# Mutating a nanobody against a bacterial DUF5615 protein

The nanobody covers a patch on a bacterial DUF5615 domain-containing protein where a tryptophan-bearing loop runs into a helix with exposed nonpolar side chains. All structures here are modelled, so read every effect on binding as a prediction rather than a measurement.

Target sequence: MRVLLDECVPRKLRSELAGHDVKTVAEMDWSGTKNGALLSLAAGAFDVLLTVDQSIPHQQNFQGLDLALVIVRAPSNDINDLRPKMLDVLRVLDTIRPGQVVHVGA

Starting nanobody: QLQLVESGGGLVQAGGSMRLSCAASGFVPINLMGWHRQAPGKQRELVAKIVGDDITYDDSVKGRFTISRDNTKNTVYLQMNSLKVEDTAVYYCAAQIPRRKRVSSYWGQGTQVTVSS

The two are predicted to dock like this:
């Protein structure tokens, strides 16, 4: 899948997504873009936005977007807190469809 | 093919003002338009960008520079006020267009802005 790492996600997390085409918000020159505009840019260009920002589903209607959202729940956005969740993220990526919002972790 | 043509650069005294223009020919619509700059010996850096109504400025120019867009002319502008010597750089217009589940990036050739003390 084509995966966009949200700005708050460490770029080193890319190494846990082998087999996917991964880009960061910074690599796309999309830094500082607000969620509404970011989702508009990402839709159609990527399959999935990977984030830790739990507010996105409350602010945006995902039902009509050609984009899926994966929200990783962890104690922080530190790489050592996110890395243990990534096996579950890979499992979700096998089945996730456009317009879906999936939370990973507890 | 999209072509980006910058204009408006040149020499200005510190504290002065200058307006850059970038006209896009070819495809419409364009997802993102913006300005980057490259000072001698430095990497190219974002100055400002516009996506629909969302505008982003680099902190170094916030409050001094204003980006705007004229959709009827497919043109983006950069109004630069209170110019400083450190604003001296080549300024590049940039655009992004979605193409079949990818984003194509286009750059102008650049226009020199020189701020003298």

Numbering is sequential along each chain, not an antibody scheme. In the nanobody's CDR2, K49, D54 and T56 meet the target's W30–K34 loop, while V51 rests on target A37 and L41. In CDR3, Q96 and V103 engage target M28 and W30, and the K101 backbone bonds to target R2. Each step mutates the parent sequence, meaning the best nanobody so far.

## Step 1: L32V and D54Y

This variant is predicted to bind less strongly than the parent sequence. Binder L32 only grazes the target, whereas D54 sits against target T33, K34 and A37. Tyrosine may be too bulky there, but the variant cannot be placed reliably enough to tell.

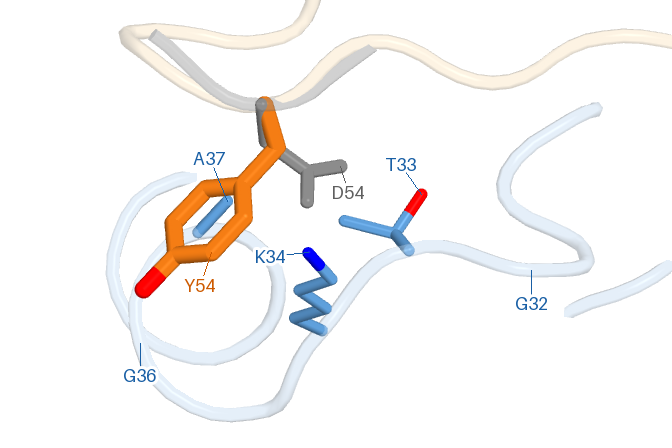
D54Y, overlaid on the parent's pose near target T33, K34 and A37, with the old side chain gray, the new one orange and target residues blue. The close-ups each come from a single predicted structure, whose polar contacts are dashed; some don't hold up in repeat predictions, and the text doesn't count them.

## Step 2: L32Y and V51L

Once these mutations are introduced, the modelled interaction weakens. Both enlarge side chains near target L41, where binder V51 already fits against the helix. Crowding is plausible, though the new binding geometry is uncertain.

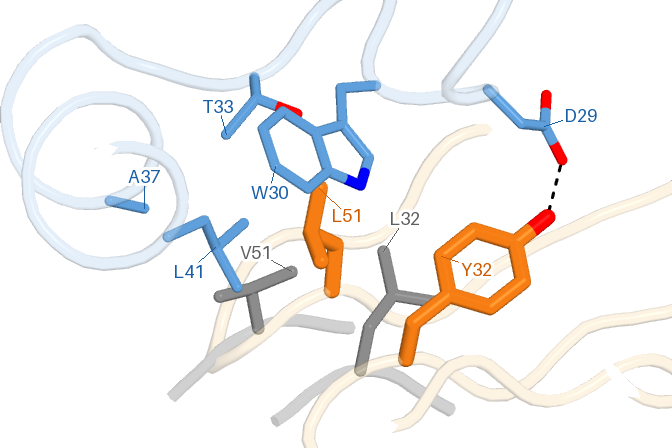
V51L and L32Y beside target W30, A37 and L41.

## Step 3: K49N and K101E

Against the parent sequence, this pair likely loses on predicted binding. Binder K49 lies on target W30 and hydrogen-bonds to T33 and the S31 backbone, a reach asparagine probably lacks. K101E reverses a charge near target R2. No dependable pose emerges, and either mutation could be responsible.

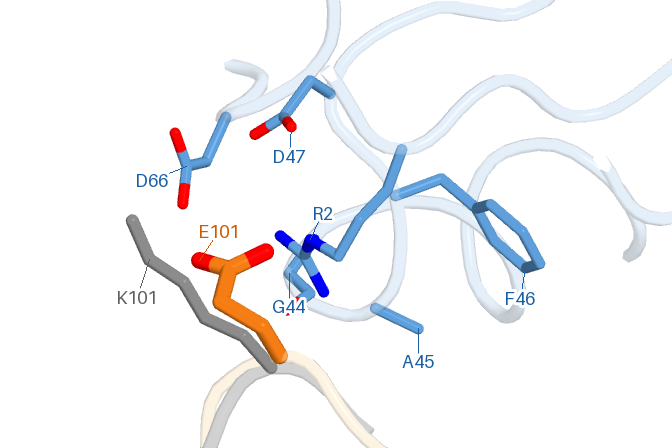
K101E, overlaid on the parent's pose near target R2, D47 and D66.

## Step 4: N31L and K49L

Should these mutations be adopted, the target is expected to be held more weakly. Binder N31 only brushes target L41. The new contacts are unresolved, but leucine at 49 lacks the amino group to hydrogen-bond with the target loop.

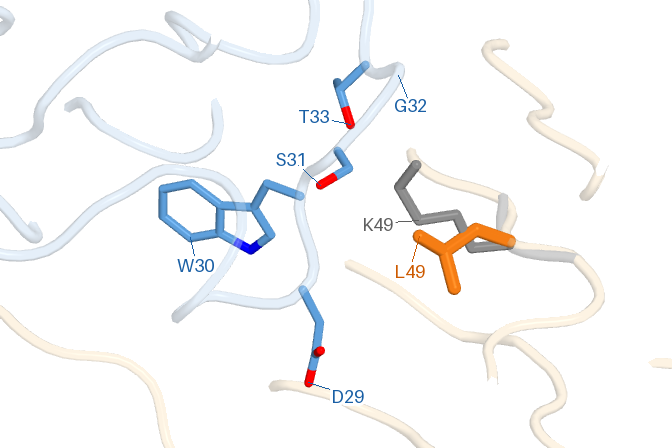
K49L, overlaid on the parent's pose near target W30, S31 and T33.

## Step 5: I55T and R99E

Swapped into the parent sequence, these mutations boost predicted binding. Neither position touches the target consistently, before or after. Binder L32 now settles on target L41, perhaps indirectly, but the contacts offer no clear explanation. Both mutations are carried forward.

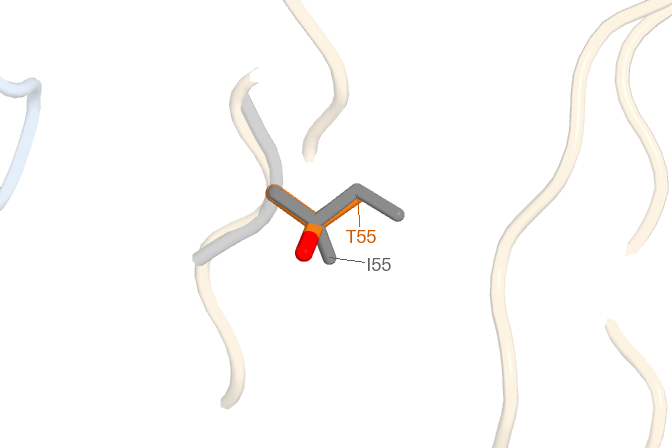
I55T, with no target residue near enough to draw.

## Step 6: K49Y and D54Q

In the models, this variant seems to bind far less strongly than the parent sequence, and its placement is uncertain. A rigid ring replaces the flexible lysine at target W30, S31 and T33. Glutamine also removes a negative charge beside target K34, so either mutation may disturb recognition of the loop.

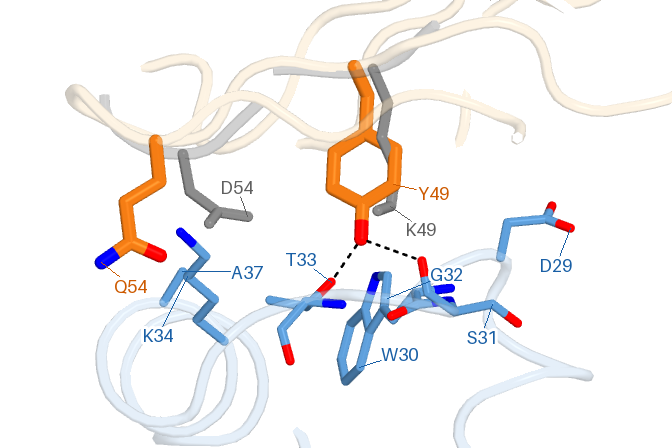
K49Y and D54Q along target D29–K34 and A37.

## Step 7: N31P and E99R

With these mutations in place, the computed interaction strengthens. Proline touches target L41 less than asparagine does, while the restored R99 gains a backbone-to-backbone hydrogen bond with target G44. Binder P98 also comes to rest on target L41, G44 and A45, suggesting a better-seated CDR3. Both mutations are kept.

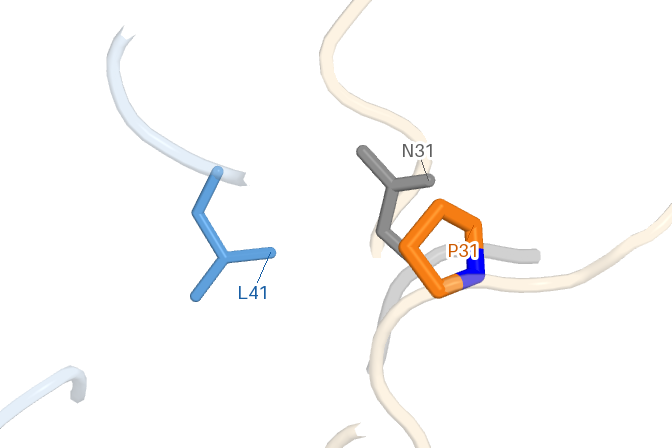
N31P beside target L41.

## Step 8: P31D and R100E

This pair likely beats the parent sequence on predicted binding. Binder position 31 still only skims target L41, and position 100 loses its backbone hydrogen bond to target G44. The nanobody becomes more negative, but the contacts do not explain the gain. Both mutations join the parent sequence.

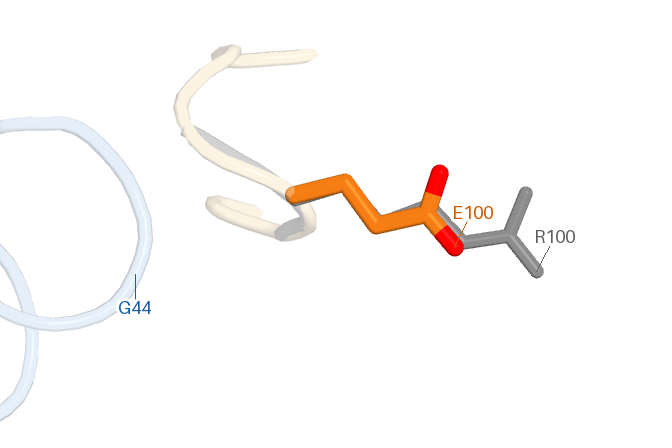
R100E beside target G44.

## Step 9: T56Q and R102S

Adopting these mutations is predicted to loosen the hold on the target greatly. Binder T56 lies against target G32, while R102 has only glancing contact with target G44 and A45. A compact threonine may suit the exposed glycine backbone, though no trustworthy pose shows what changes.

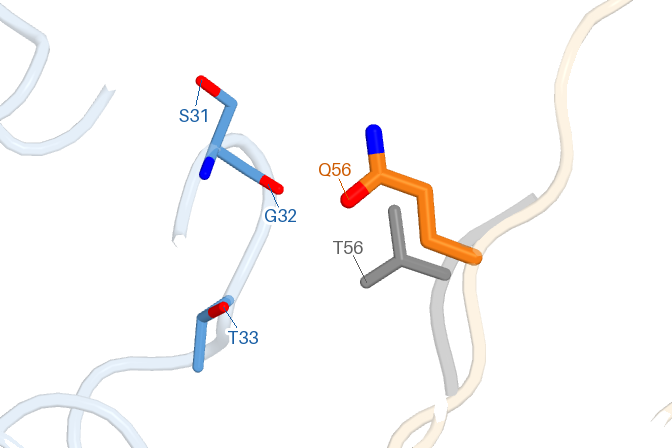
T56Q beside target S31, G32 and T33.

## Step 10: D31Y and T56Q

Placed in the parent sequence, these mutations severely impair modelled binding. Binder position 31 stays marginal, and Q56 keeps target G32 while bonding to the S31 backbone. However, binder K49 trades target W30 and T33 for the D29 backbone, and binder D54 stops packing against target T33. The added hydrogen bond may come at its neighbours' expense.

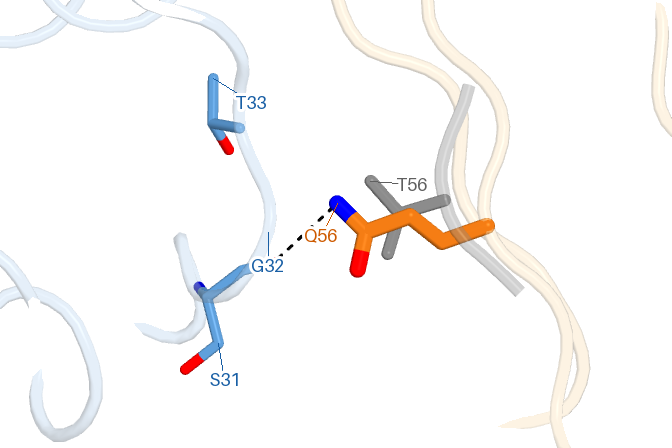
T56Q at the target's S31–T33 stretch.

## Step 11: V51I and E100V

This variant appears to bind far more weakly than the parent sequence in the predictions, with no clear orientation. Isoleucine adds bulk where valine meets target A37 and L41. E100V removes a charge that hardly reaches target G44, and its contribution cannot be separated.

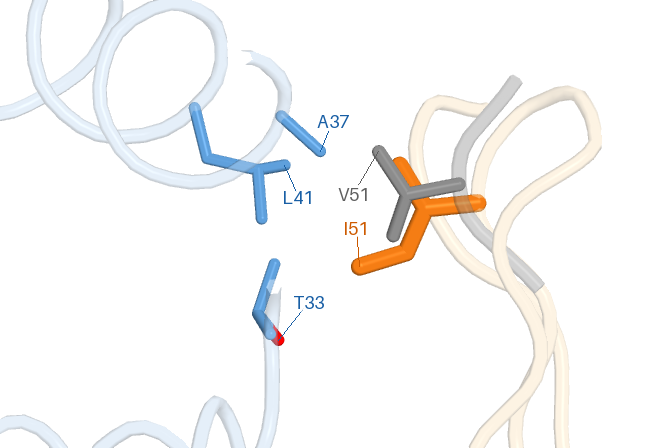
V51I beside target T33, A37 and L41.

## Step 12: D54E and R99L

Once this pair is introduced, the predicted interaction weakens sharply. Binder L99 keeps the backbone bond to target G44. Binder E54 retains target T33 and K34 but loses A37. The shorter aspartate may fit better, although losing arginine's charge could also matter.

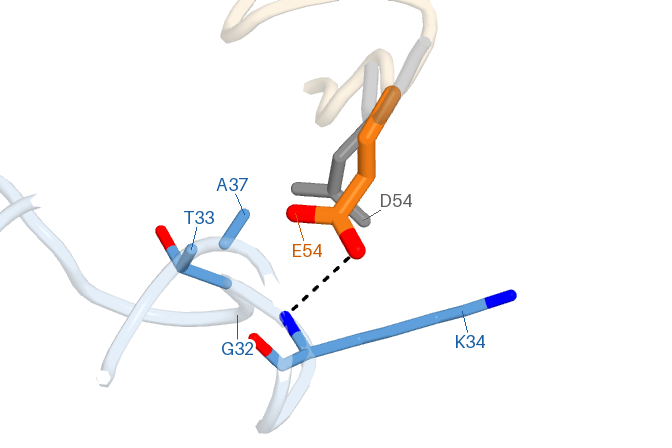
D54E beside target T33, K34 and A37.

## Step 13: T56D and K101E

Against the parent sequence, this pair likely loses heavily on computed binding. Binder K101 by now forms a salt bridge with target D66, lies against A45 and F46, and hydrogen-bonds to the A43, F46 and D66 backbones. Glutamate would probably be repelled there. T56D also puts charge against target G32, and the resulting pose is unreliable.

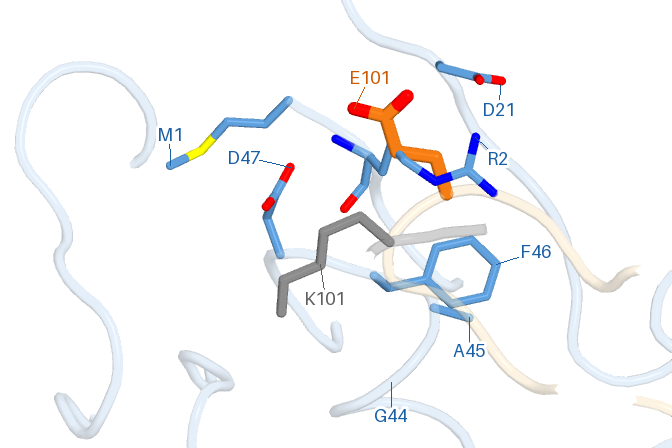
K101E, overlaid on the parent's pose near target R2, F46 and D47.

## Step 14: K101D and R102F

Should these mutations be adopted, the expected hold on the target is far weaker. The new contacts are uncertain, but aspartate cannot replace lysine's salt bridge to target D66. That seems a likelier cause than the change at peripheral binder R102.

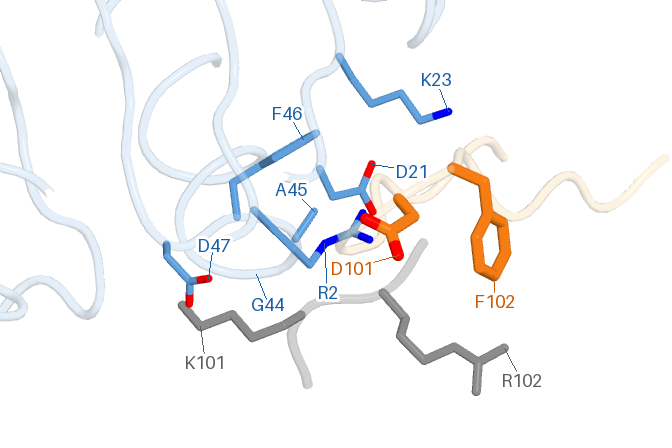
K101D and R102F, overlaid on the parent's pose near target R2 and G44–D47.

## Step 15: V28T and P29D

Swapped in together, these mutations leave predicted binding about the same. Neither CDR1 position has lasting target contact in either version, which probably explains the tolerance. The parent sequence stays as it is.

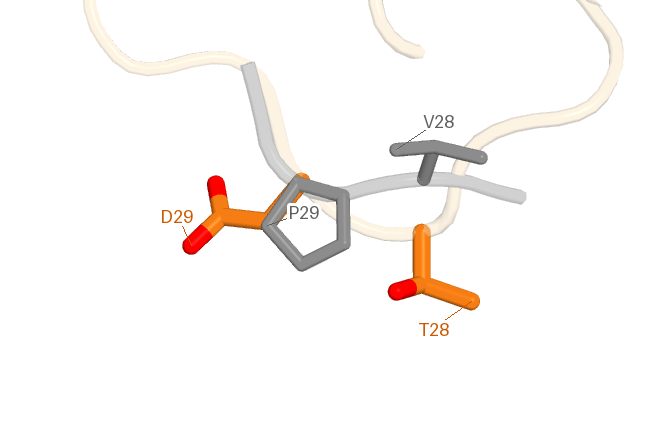
V28T and P29D, with no target residue near enough to draw.

## Step 16: P98N and K101Y

The modelled variant seems to bind less strongly than the parent sequence. Binder Y101 keeps the backbone bonds to target R2 and G44 and hydrogen-bonds to D66, but the salt bridge is gone. Binder N98 bonds to the target's L41 backbone while giving up packing on L41 and A45, and binder R99 loses its bond to target G44. The new polar contacts apparently do not compensate.

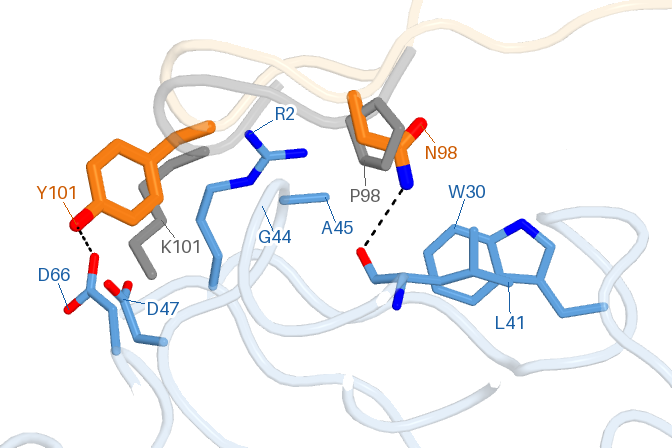
K101Y and P98N among target R2, L41, G44, A45 and D66.

## Step 17: R102L and V103Y

Once these mutations are made, the computed interaction becomes much weaker. Binder V103 nestles against target M28 and W30, while R102 is peripheral. Tyrosine may overfill the valine's site, but there is no convincing pose to confirm it.

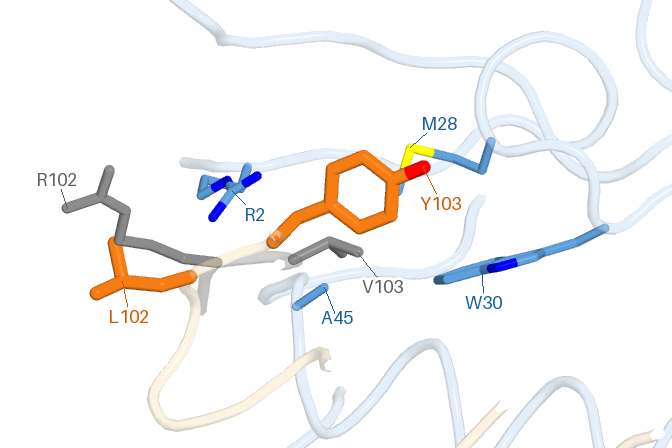
V103Y and R102L near target M28, W30 and A45.

## Step 18: L32I and V51Y

This pair likely trails the parent sequence on predicted binding. Binder I32 adds contact with target W30, and binder Y51 adds a hydrogen bond to target S40. Meanwhile, binder K49 loses its bond to target S31, and D54 its packing on target K34. The larger ring may push CDR2 off the loop.

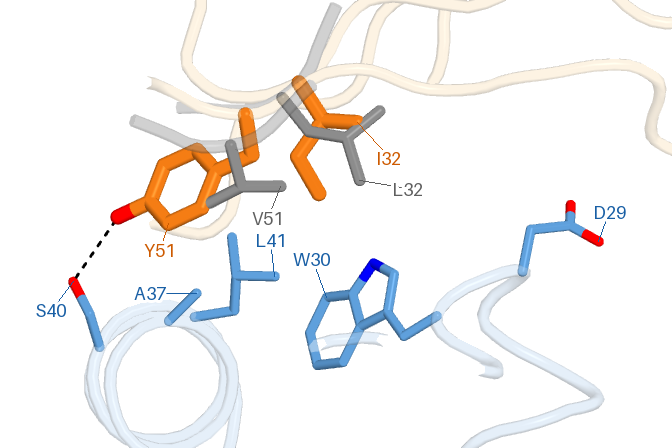
V51Y and L32I beside target W30, A37, S40 and L41.

## Step 19: L32F and T56A

If these mutations are adopted, the target is predicted to be held more weakly. Binder F32 leaves target L41 for D29 and W30, and the smaller A56 loses target G32. Binder K49 gains bonds to the loop's backbone, but D54 stops resting on target T33 and A37, suggesting an unfavorable shift of CDR2.

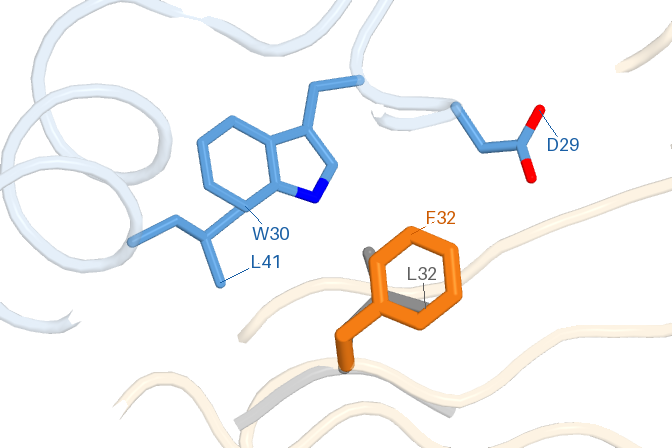
L32F beside target D29, W30 and L41.

## What this target wants from a binder

The best design overall comes from step 8 and differs from the start by N31D, I55T and R100E. Its predicted binding is far better than the start's, with moderate confidence in the modelled interface.

Final nanobody: QLQLVESGGGLVQAGGSMRLSCAASGFVPIDLMGWHRQAPGKQRELVAKIVGDDTTYDDSVKGRFTISRDNTKNTVYLQMNSLKVEDTAVYYCAAQIPREKRVSSYWGQGTQVTVSS

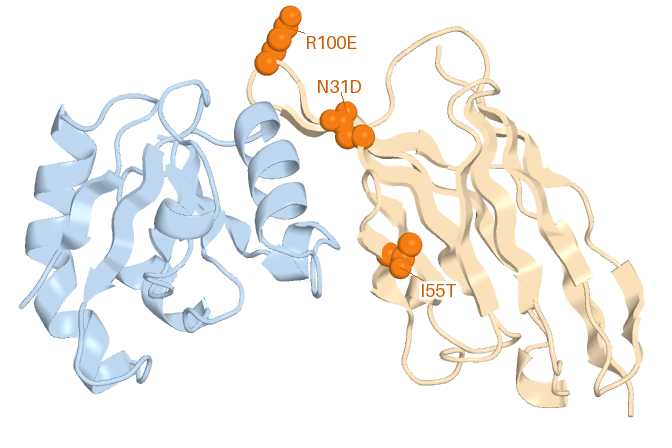
The final complex, with the target pale blue, the binder pale orange and the N31D, I55T and R100E side chains as orange spheres.

Because mutations come in pairs, preferences at single positions are inferences. Along the target's W30–K34 loop, the predictions favor a long hydrogen-bond donor at binder K49, a short acid at D54 and a compact side chain at T56. On the target helix around L41, they favor modest nonpolar residues at binder L32, V51 and P98.

In CDR3, they favor a positive K101 facing target D66 and a small hydrophobic V103 against target M28 and W30, where the unvaried binder Q96 supplies hydrogen bonds. They disfavor acids at binder position 101, replacement of K49, and added bulk at 51, 54, 56 or 103, even when the larger residue makes a new hydrogen bond.